# Minibinder variants against a C2H2-type domain-containing protein

The target was a C2H2-type domain-containing protein from Methanomicrobiales.

Target sequence: MKAEQSDPKTHRPVVEIGTRESALCTICNVGTALERLHEVRKHVRGDHKRRLDDVAVVLRVVALEAQAMYAISDEEARAALRRERPGGG

Starting binder sequence: SLEEYRKRKRDLLEALEGLEAAPDPDAPAKLDLARALQRFVTAAGKLRPDKAERIEDVGREVERNGLDKKGARKLVEKLIEVAES

The predicted pose of the binder on its target:
């Protein structure tokens, strides 16, 4: 979906994620990626572990920026990281 | 401010305790520590601008190497020592 102009009600930037729910989904997706990196990390040598740790740092920054941008509480962010995924439906 | 520094130091130590208390630290526990760490680095750097670069360097070391259980306390304590020295 192309970016839309801002809602006249708030005059907010038009290119943001647009909702708290979208930011919570971002945090959840980052949590999933971090879990998969952790699992892969168990099976690689130390020189590759450093690269994975550098990726994990970037992913955590993304989650923290999303949290800050939409004023998501620490408790909500933690819950988003642990959000259960439905069993496929 | 000194009040903000004290709050962020307390939050950092609480996040560390949470990580250490978990039998199998997960992504939320590690993110909690990373969040508290970033807030602490920011507050400490503002309180001590002359040390901000050093504080940031040690903070990155903690982020890269200390968000698992076995190294976290030592590195967090090193960061606090740098901020308060």
């Amino acid at each position: 979906m192309k970016a839309e102009q801002s809602d006249p009600k708030t005059h907010r930037p038009v290119v943001e994620i647009g909702t708290r729910e979208s930011a919570l989904c971002t945090i959840c997706n980052v949590g999933t990626a971090l879990e998969r990196l952790h699992e892969v990390r168990k099976h690689v040598r130390g020189d590759h572990k450093r690269r994975l740790d550098d990726v994990a740092v970037v992913l955590r920054v993304v989650a923290l920026e999303a949290q800050a941008m939409y004023a998501i509480s620490d408790e909500e962010a933690r819950a988003a990281l642990r959000r259960e995924r439905p069993g496929g439906g | 401010s000194l009040e903000e520094y004290r709050k962020r130091k307390r939050d950092l130590l609480e996040a560390l305790e949470g990580l250490e208390a978990a039998p199998d630290p997960d992504a939320p526990a590690k993110l909690d520590l990373a969040r508290a760490l970033q807030r602490f680095v920011t507050a400490a750097g503002k309180l001590r601008p002359d040390k901000a670069e050093r504080i940031e360097d040690v903070g990155r070391e903690v982020e890269r190497n200390g968000l698992d259980k076995k190294g976290a306390r030592k590195l967090v304590e090193k960061l606090i020592e740098v901020a308060e020295s």

All structures and changes in binding were predicted by computation, and none was measured.

## Variant 1

The starting binder, the first parent sequence, received glutamate in place of Ala27 and phenylalanine in place of Arg39, both in helix 2. Ala27 had rested against target Leu34, and Arg39 had formed a salt bridge with target Asp74. The predicted change in binding was a large decrease. No reliable pose emerged, leaving the cause unresolved.

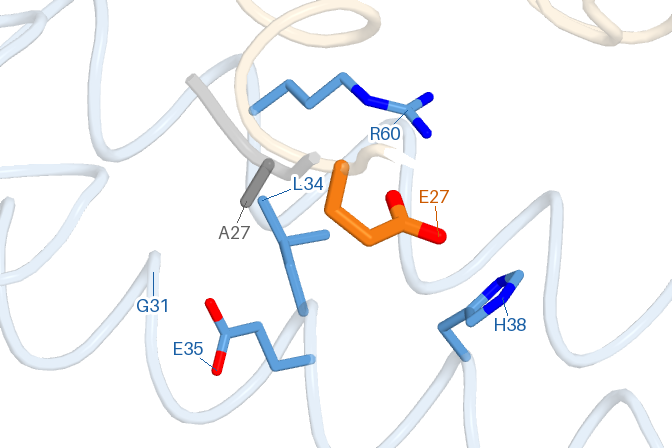
Glutamate (orange) in place of binder Ala27 (gray), with target Leu34, Glu35 and His38 (blue). In every panel, a dashed line is a polar contact in that particular model; the text follows the consensus of the predictions, so the two can differ.

## Variant 2

Helix 2 received glutamine in place of Pro28 and aspartate in place of Ala34. Pro28 had contacted target Leu81 and Arg82, while Ala34 had grazed target Arg60 and Leu64. This variant was predicted to associate far less readily than the parent sequence. It could not be placed with confidence, though polar groups may have suited those leucines poorly.

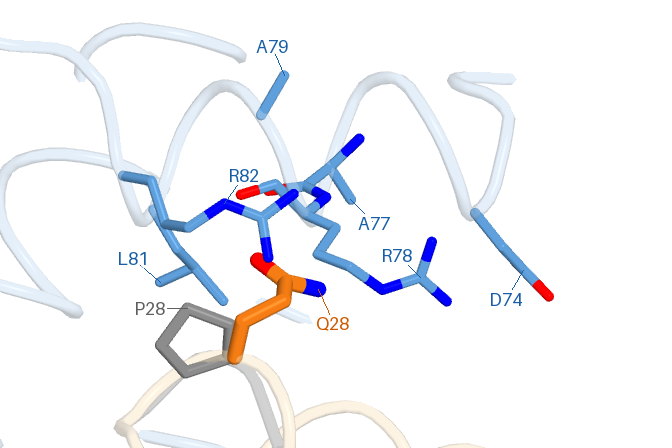
Glutamine in place of binder Pro28, overlaid on the parent pose, with target Arg78, Leu81 and Arg82.

## Variant 3

The binder carried lysine in place of both Ala27, which had touched target Leu34, and Arg39, which had paired with target Asp74. Predicted binding was much weaker. Lysine preserved the charge at position 39, but without a dependable pose neither replacement could be blamed.

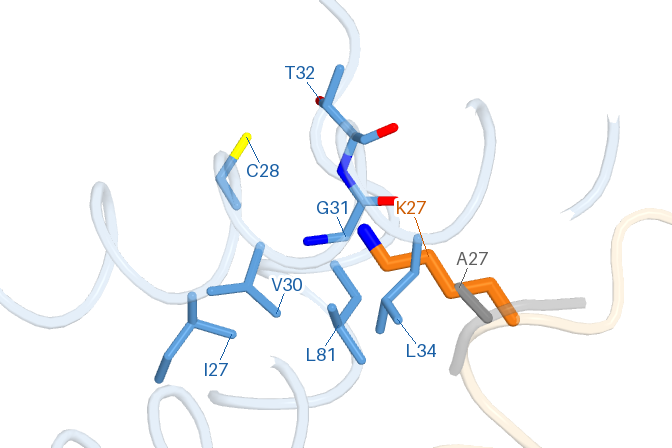
Lysine in place of binder Ala27, overlaid on the parent pose, with target Gly31, Leu34 and Leu81.

## Variant 4

Tryptophan in place of Pro28 altered the binder's contact with target Leu81 and Arg82, and leucine in place of Arg39 changed a partner of target Asp74. The pair was predicted to be highly detrimental to binding. The pose was uncertain, so crowding by tryptophan and loss of the salt bridge remained only possible explanations.

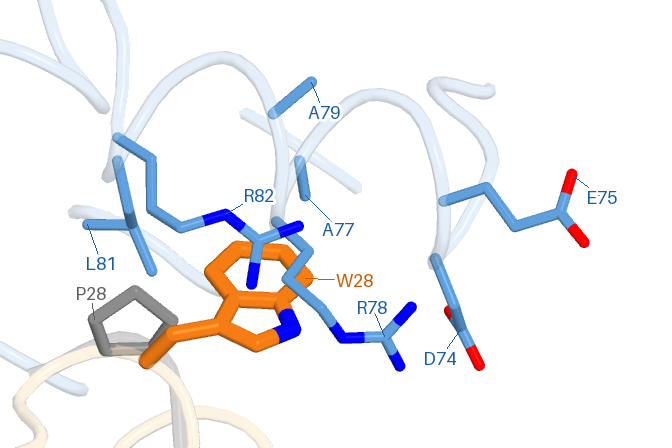
Tryptophan in place of binder Pro28, overlaid on the parent pose, with target Arg78, Leu81 and Arg82.

## Variant 5

The binder took glycine in place of Pro25, a loop residue without a stable target contact, and glutamine in place of Lys30, which had brushed target His38 and Arg60 from helix 2. The modelled hold became far tighter, and this variant became the parent sequence.

Gln30 hydrogen-bonded to target Arg60, and Gly25 lightly touched target Glu35 and His38. Binder Ala27 gained contact with target Gly31, and binder Glu63 a backbone hydrogen bond to target Arg60. Exchanging a positive charge for a hydrogen-bond acceptor beside arginine plausibly helped, though a more flexible loop may also have contributed.

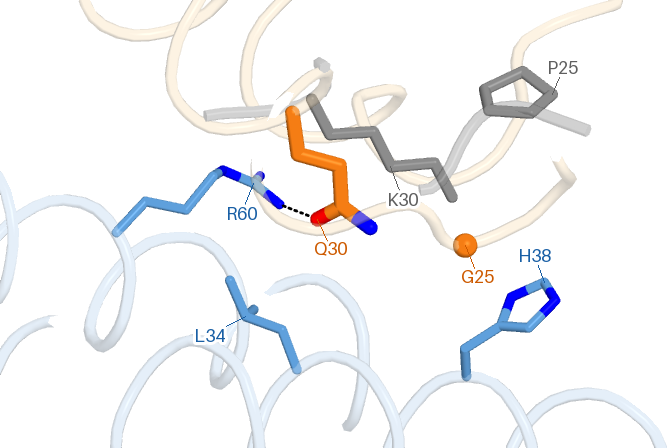
Glutamine in place of binder Lys30 and glycine in place of Pro25, with target Leu34, His38 and Arg60.

## Variant 6

Glycine stood in place of both binder Asp32, which had formed a salt bridge with target Arg78, and Arg64 in helix 3, which had skimmed target Asp54 and Val57. Computed binding was essentially unaltered, and the parent sequence was retained. Gly32 made no lasting contact and Gly64 only faint ones. A new salt bridge between binder Asp26 and target Arg82 may have offset the loss.

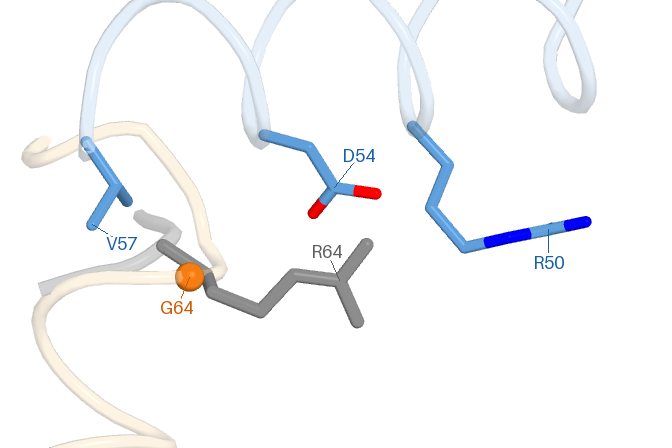
Glycine in place of binder Arg64, with target Arg50, Asp54 and Val57.

## Variant 7

The binder received leucine in place of Pro28, which had lain against target Leu81 and Arg82, and glutamate in place of Gln30, which had hydrogen-bonded to target Arg60. Predicted binding increased, and both replacements were carried forward.

Leu28 kept proline's contacts and added target Arg78. Glu30 formed a salt bridge with target Arg60, hydrogen-bonded to target His38 and touched target Leu34, although binder Leu31 lost target Leu64. Broader packing, charge pairing or both could explain the gain.

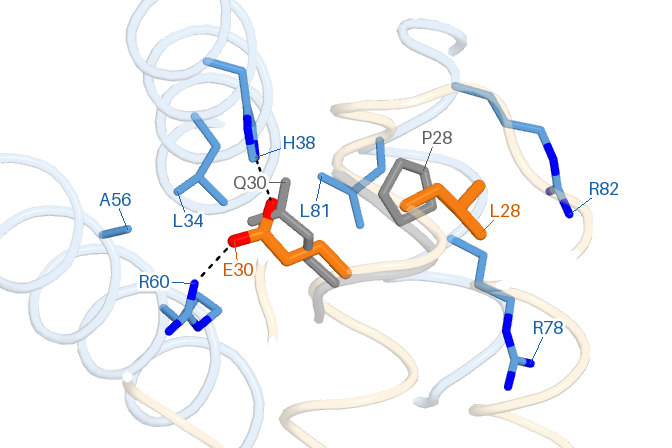
Glutamate in place of binder Gln30 and leucine in place of Pro28, with target His38, Arg60, Arg78 and Leu81.

## Variant 8

This variant had leucine in place of Glu30, which had engaged target Leu34, His38 and Arg60, and histidine in place of Arg39, the partner of target Asp74. It was expected to associate far less readily than the parent sequence. Leu30 scarcely reached target Arg60, and His39 found no steady partner. Losing salt bridges at both positions was the likely cost.

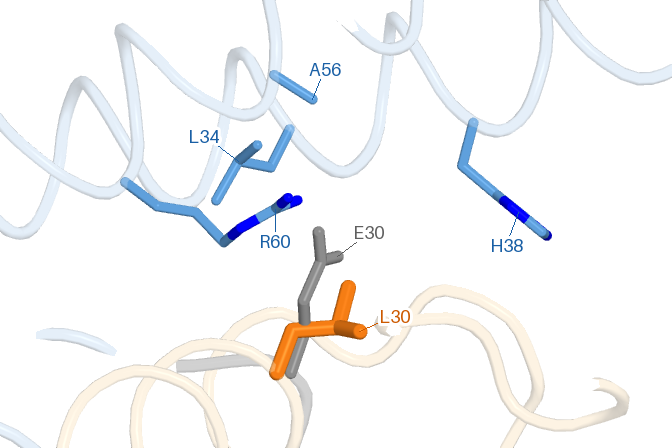
Leucine in place of binder Glu30, with target Leu34, His38 and Arg60.

## Variant 9

The binder carried histidine in place of Gly25, which had grazed target Glu35 and His38, and lysine in place of Ala27, which had sat against target Gly31, Leu34 and Glu35. Predicted binding was about the same, and neither replacement was kept.

His25 touched target His38 and hydrogen-bonded to target Arg41, while Lys27 formed a salt bridge with target Glu35. However, binder Glu30 lost target Leu34 and His38, so the new contacts may merely have been traded for old ones.

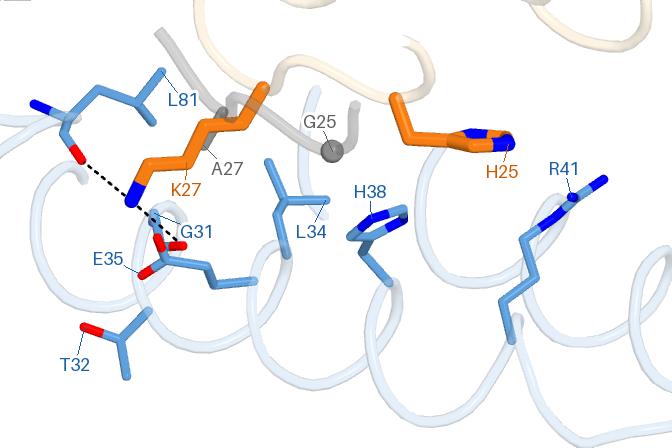
Lysine in place of binder Ala27 and histidine in place of Gly25, with target Glu35, His38 and Arg41.

## Variant 10

The binder took lysine in place of Leu28, which had packed against target Arg78, Leu81 and Arg82, and phenylalanine in place of Glu63, a helix 3 residue with a backbone hydrogen bond to target Arg60. The combination was predicted to be detrimental. Phe63 spread across target Val57, Arg60, Val61 and Leu64, but Lys28 brought positive charge close to target Arg82. That repulsion may have outweighed the added packing.

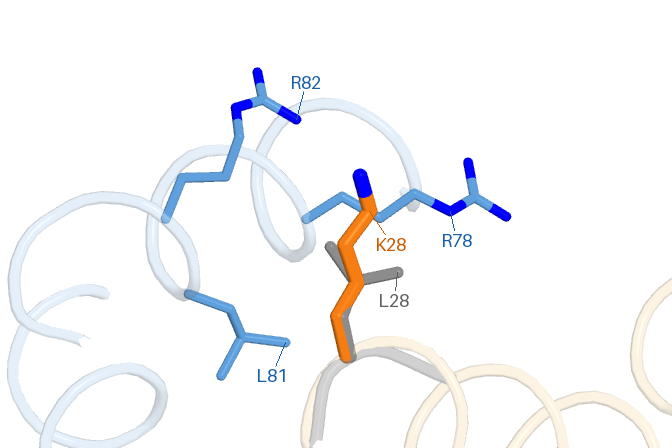
Lysine in place of binder Leu28, with target Arg78, Leu81 and Arg82.

## Variant 11

Lysine in place of Arg39, which had paired with target Asp74, accompanied aspartate in place of Leu67, a binder loop residue that had leaned on target His38 and Asp53. The modelled hold was looser. Lys39 kept the salt bridge, but Asp67 sat near the like charge of target Asp53, and binder Glu30 lost packing against target Leu34 and Arg60. Either effect could have contributed.

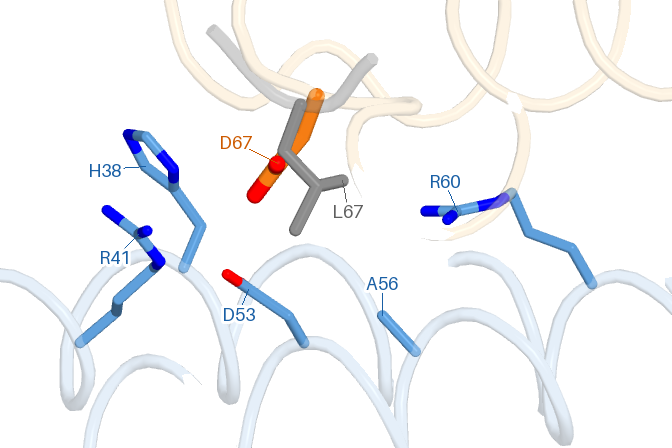
Aspartate in place of binder Leu67, with target His38, Arg41 and Asp53.

## Variant 12

The binder had lysine in place of both Glu30 and Arg64, which had formed salt bridges with target Arg60 and Asp54, respectively. Much weaker binding was computed. Both bridges disappeared, and the lysines made only glancing contacts. Since position 64 had tolerated glycine in variant 6, charge reversal beside target Arg60 seemed the likelier cause.

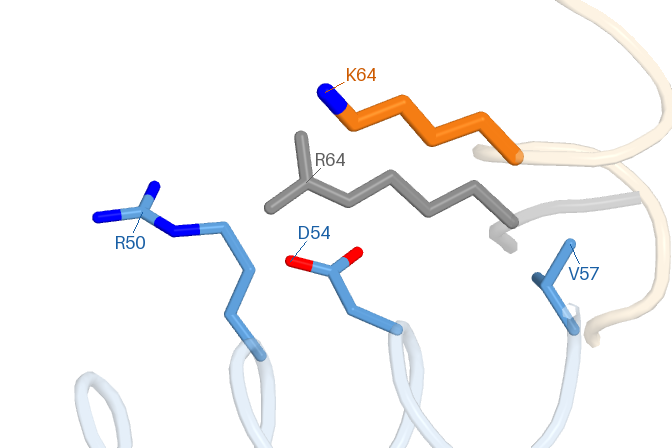
Lysine in place of binder Arg64, with target Arg50, Asp54 and Val57.

## Variant 13

The binder received glutamine in place of Glu30, which had engaged target Leu34, His38 and Arg60, and glycine in place of Leu67, which had contacted target His38 and Asp53. The prediction was an increase in binding, and this variant became the parent sequence.

Gln30 touched target Leu34 and hydrogen-bonded to target Arg60, which Gly67 barely reached. Binder Asp68 gained a salt bridge with target Arg41, while binder Asp24 and Glu63 met target His38 and Val57, respectively. Glycine may have let its loop settle differently, although its effect was not isolated.

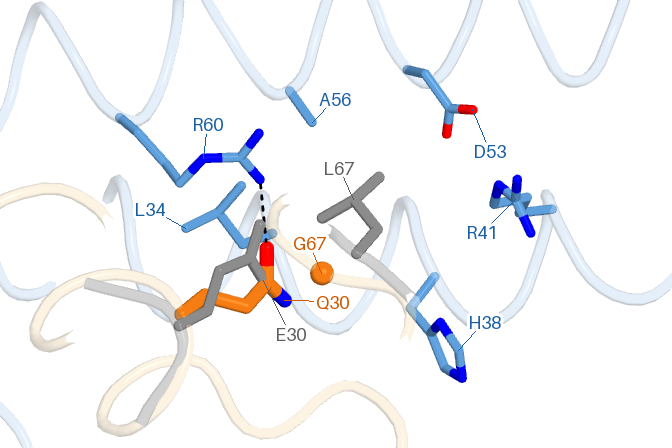
Glutamine in place of binder Glu30 and glycine in place of Leu67, with target Leu34, His38, Arg41 and Arg60.

## Variant 14

This variant carried lysine in place of Asp26, a loop residue near the like charge of target Glu35, and tryptophan in place of Gln30, which had contacted target Leu34 and Arg60. It was predicted to associate less readily than the parent sequence. Both new side chains only skimmed the target, and binder Asp24 and Asp68 lost their recent contacts. Any relief of repulsion apparently failed to repay these losses and the missing hydrogen bond to target Arg60.

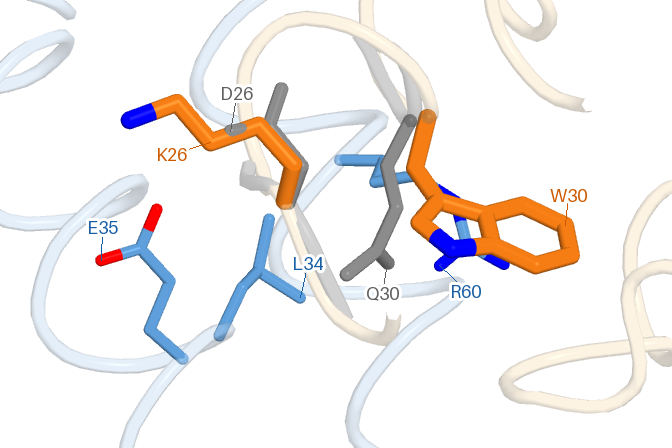
Tryptophan in place of binder Gln30 and lysine in place of Asp26, with target Leu34, Glu35 and Arg60.

## Variant 15

The binder took glutamate in place of Gln30 and phenylalanine in place of Glu63. Both old residues had hydrogen-bonded to target Arg60, and they had touched target Leu34 and Val57, respectively. Predicted binding was about the same, so the parent sequence stayed.

Glu30 regained its salt bridge, and Phe63 again covered the target patch around Val61, but binder Asp24 and Ala34 lost contacts. Ala34 had also left target Arg60 in variant 10, suggesting that the aromatic packing came at a price.

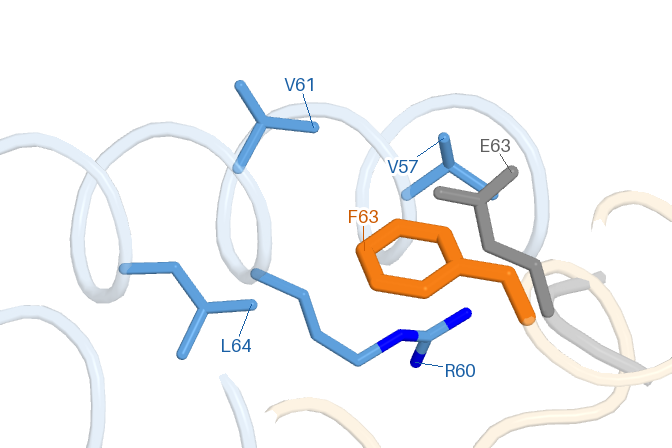
Phenylalanine in place of binder Glu63, with target Val57, Arg60, Val61 and Leu64.

## Variant 16

Valine in place of Gln38, in helix 2, and aspartate in place of Gly67 changed binder residues that had only brushed target Leu64 and Arg60, respectively. The pair was predicted to be roughly neutral and was not kept. Val38 remained peripheral. Asp67 hydrogen-bonded to target His38, a gain perhaps cancelled by its nearness to target Asp53 and the loss of the bridge from binder Asp68 to target Arg41.

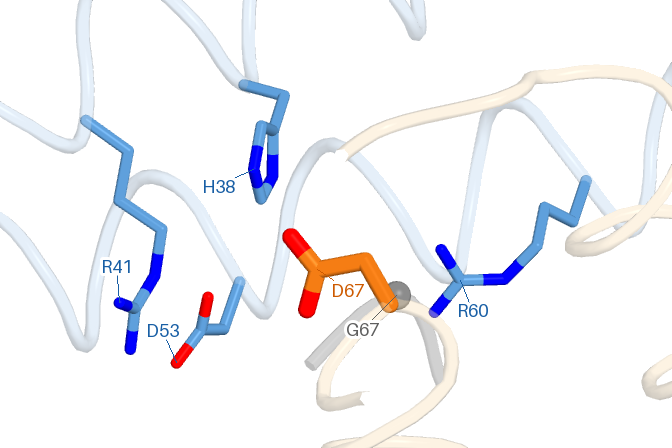
Aspartate in place of binder Gly67, with target His38, Arg41 and Asp53.

## Variant 17

The binder had asparagine in place of Arg35 and valine in place of Glu63. From helix 2, Arg35 had touched target Leu64, hydrogen-bonded to target Gln67 and formed a salt bridge with target Asp74; Glu63 had contacted target Val57 and Arg60. The modelled hold was far looser.

Val63 preserved the contacts at its position. Asn35 still touched target Leu64 and hydrogen-bonded to target Asp74, but lost the salt bridge and target Gln67. This pointed to arginine's length and charge as the main loss.

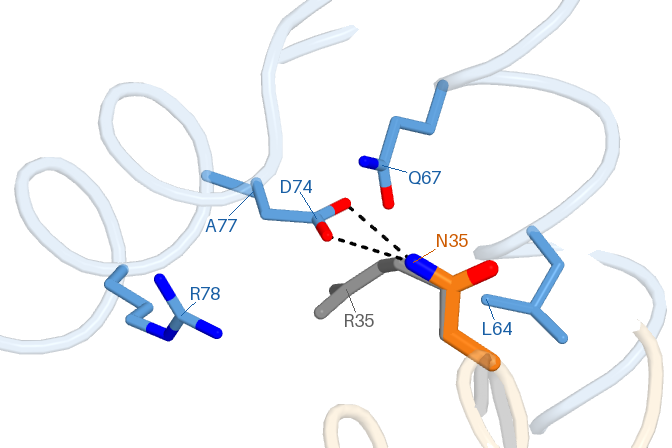
Asparagine in place of binder Arg35, with target Leu64, Gln67 and Asp74.

## Variant 18

Helix 2 carried tyrosine in place of both Leu31, which had nestled among target Leu34, Arg60, Ala63 and Leu81, and Asp32, which had paired with target Arg78. Computed binding was much weaker.

Tyr31 hydrogen-bonded to target Gln67 and the backbone of target Ala63 but left target Leu34 and Arg60. Tyr32 offered target Arg78 only a hydrogen bond, and binder Ala27 lost contacts. The bulky rings may have disturbed the seating of the helix.

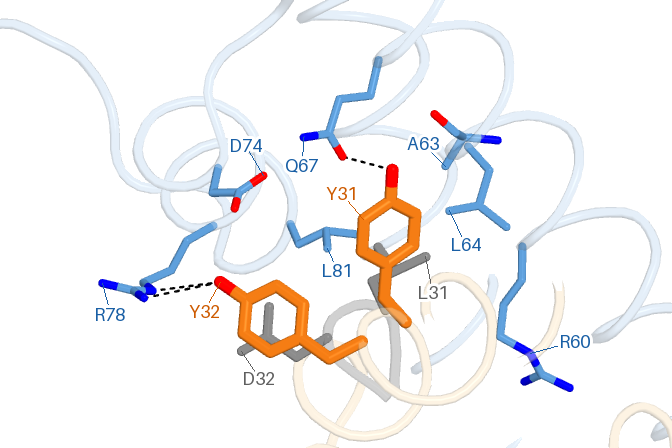
Tyrosine in place of binder Leu31 and Asp32, with target Arg60, Ala63, Gln67 and Arg78.

## The final design and the target's preferences

Variant 13 was the best overall and was predicted to bind far more strongly than the start. It carried glycine in place of Pro25, leucine in place of Pro28, glutamine in place of Lys30 and glycine in place of Leu67.

Final binder sequence: SLEEYRKRKRDLLEALEGLEAAPDGDALAQLDLARALQRFVTAAGKLRPDKAERIEDVGREVERNGGDKKGARKLVEKLIEVAES

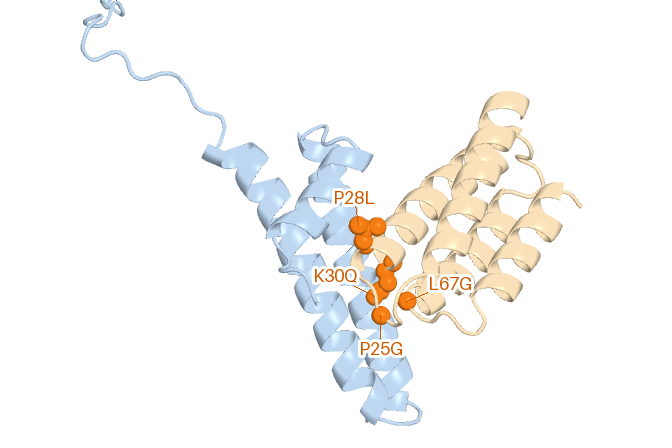
The final complex, with the target pale blue, the binder pale orange and side chains that differ from the start as orange spheres.

The predictions favored an interface carried by binder helix 2, although paired replacements made each position's role an inference. Leucines at binder positions 28 and 31 suited the surface around target Leu81. Position 30 did best with glutamine or glutamate, able to accept a hydrogen bond from target Arg60. Arginine at position 35 reached target Gln67 and Asp74, and every variant that replaced binder Arg39 fared worse. Outside that helix, glycine was favored at loop positions 25 and 67, while extra aromatic packing at position 63 brought no evident gain.

The predictions disfavored variants with lysine at binder positions 28 or 30, beside the target's arginines, as well as those with hydrophobic residues at 30, bulky rings at 28 or 31, or a short, neutral side chain at 35.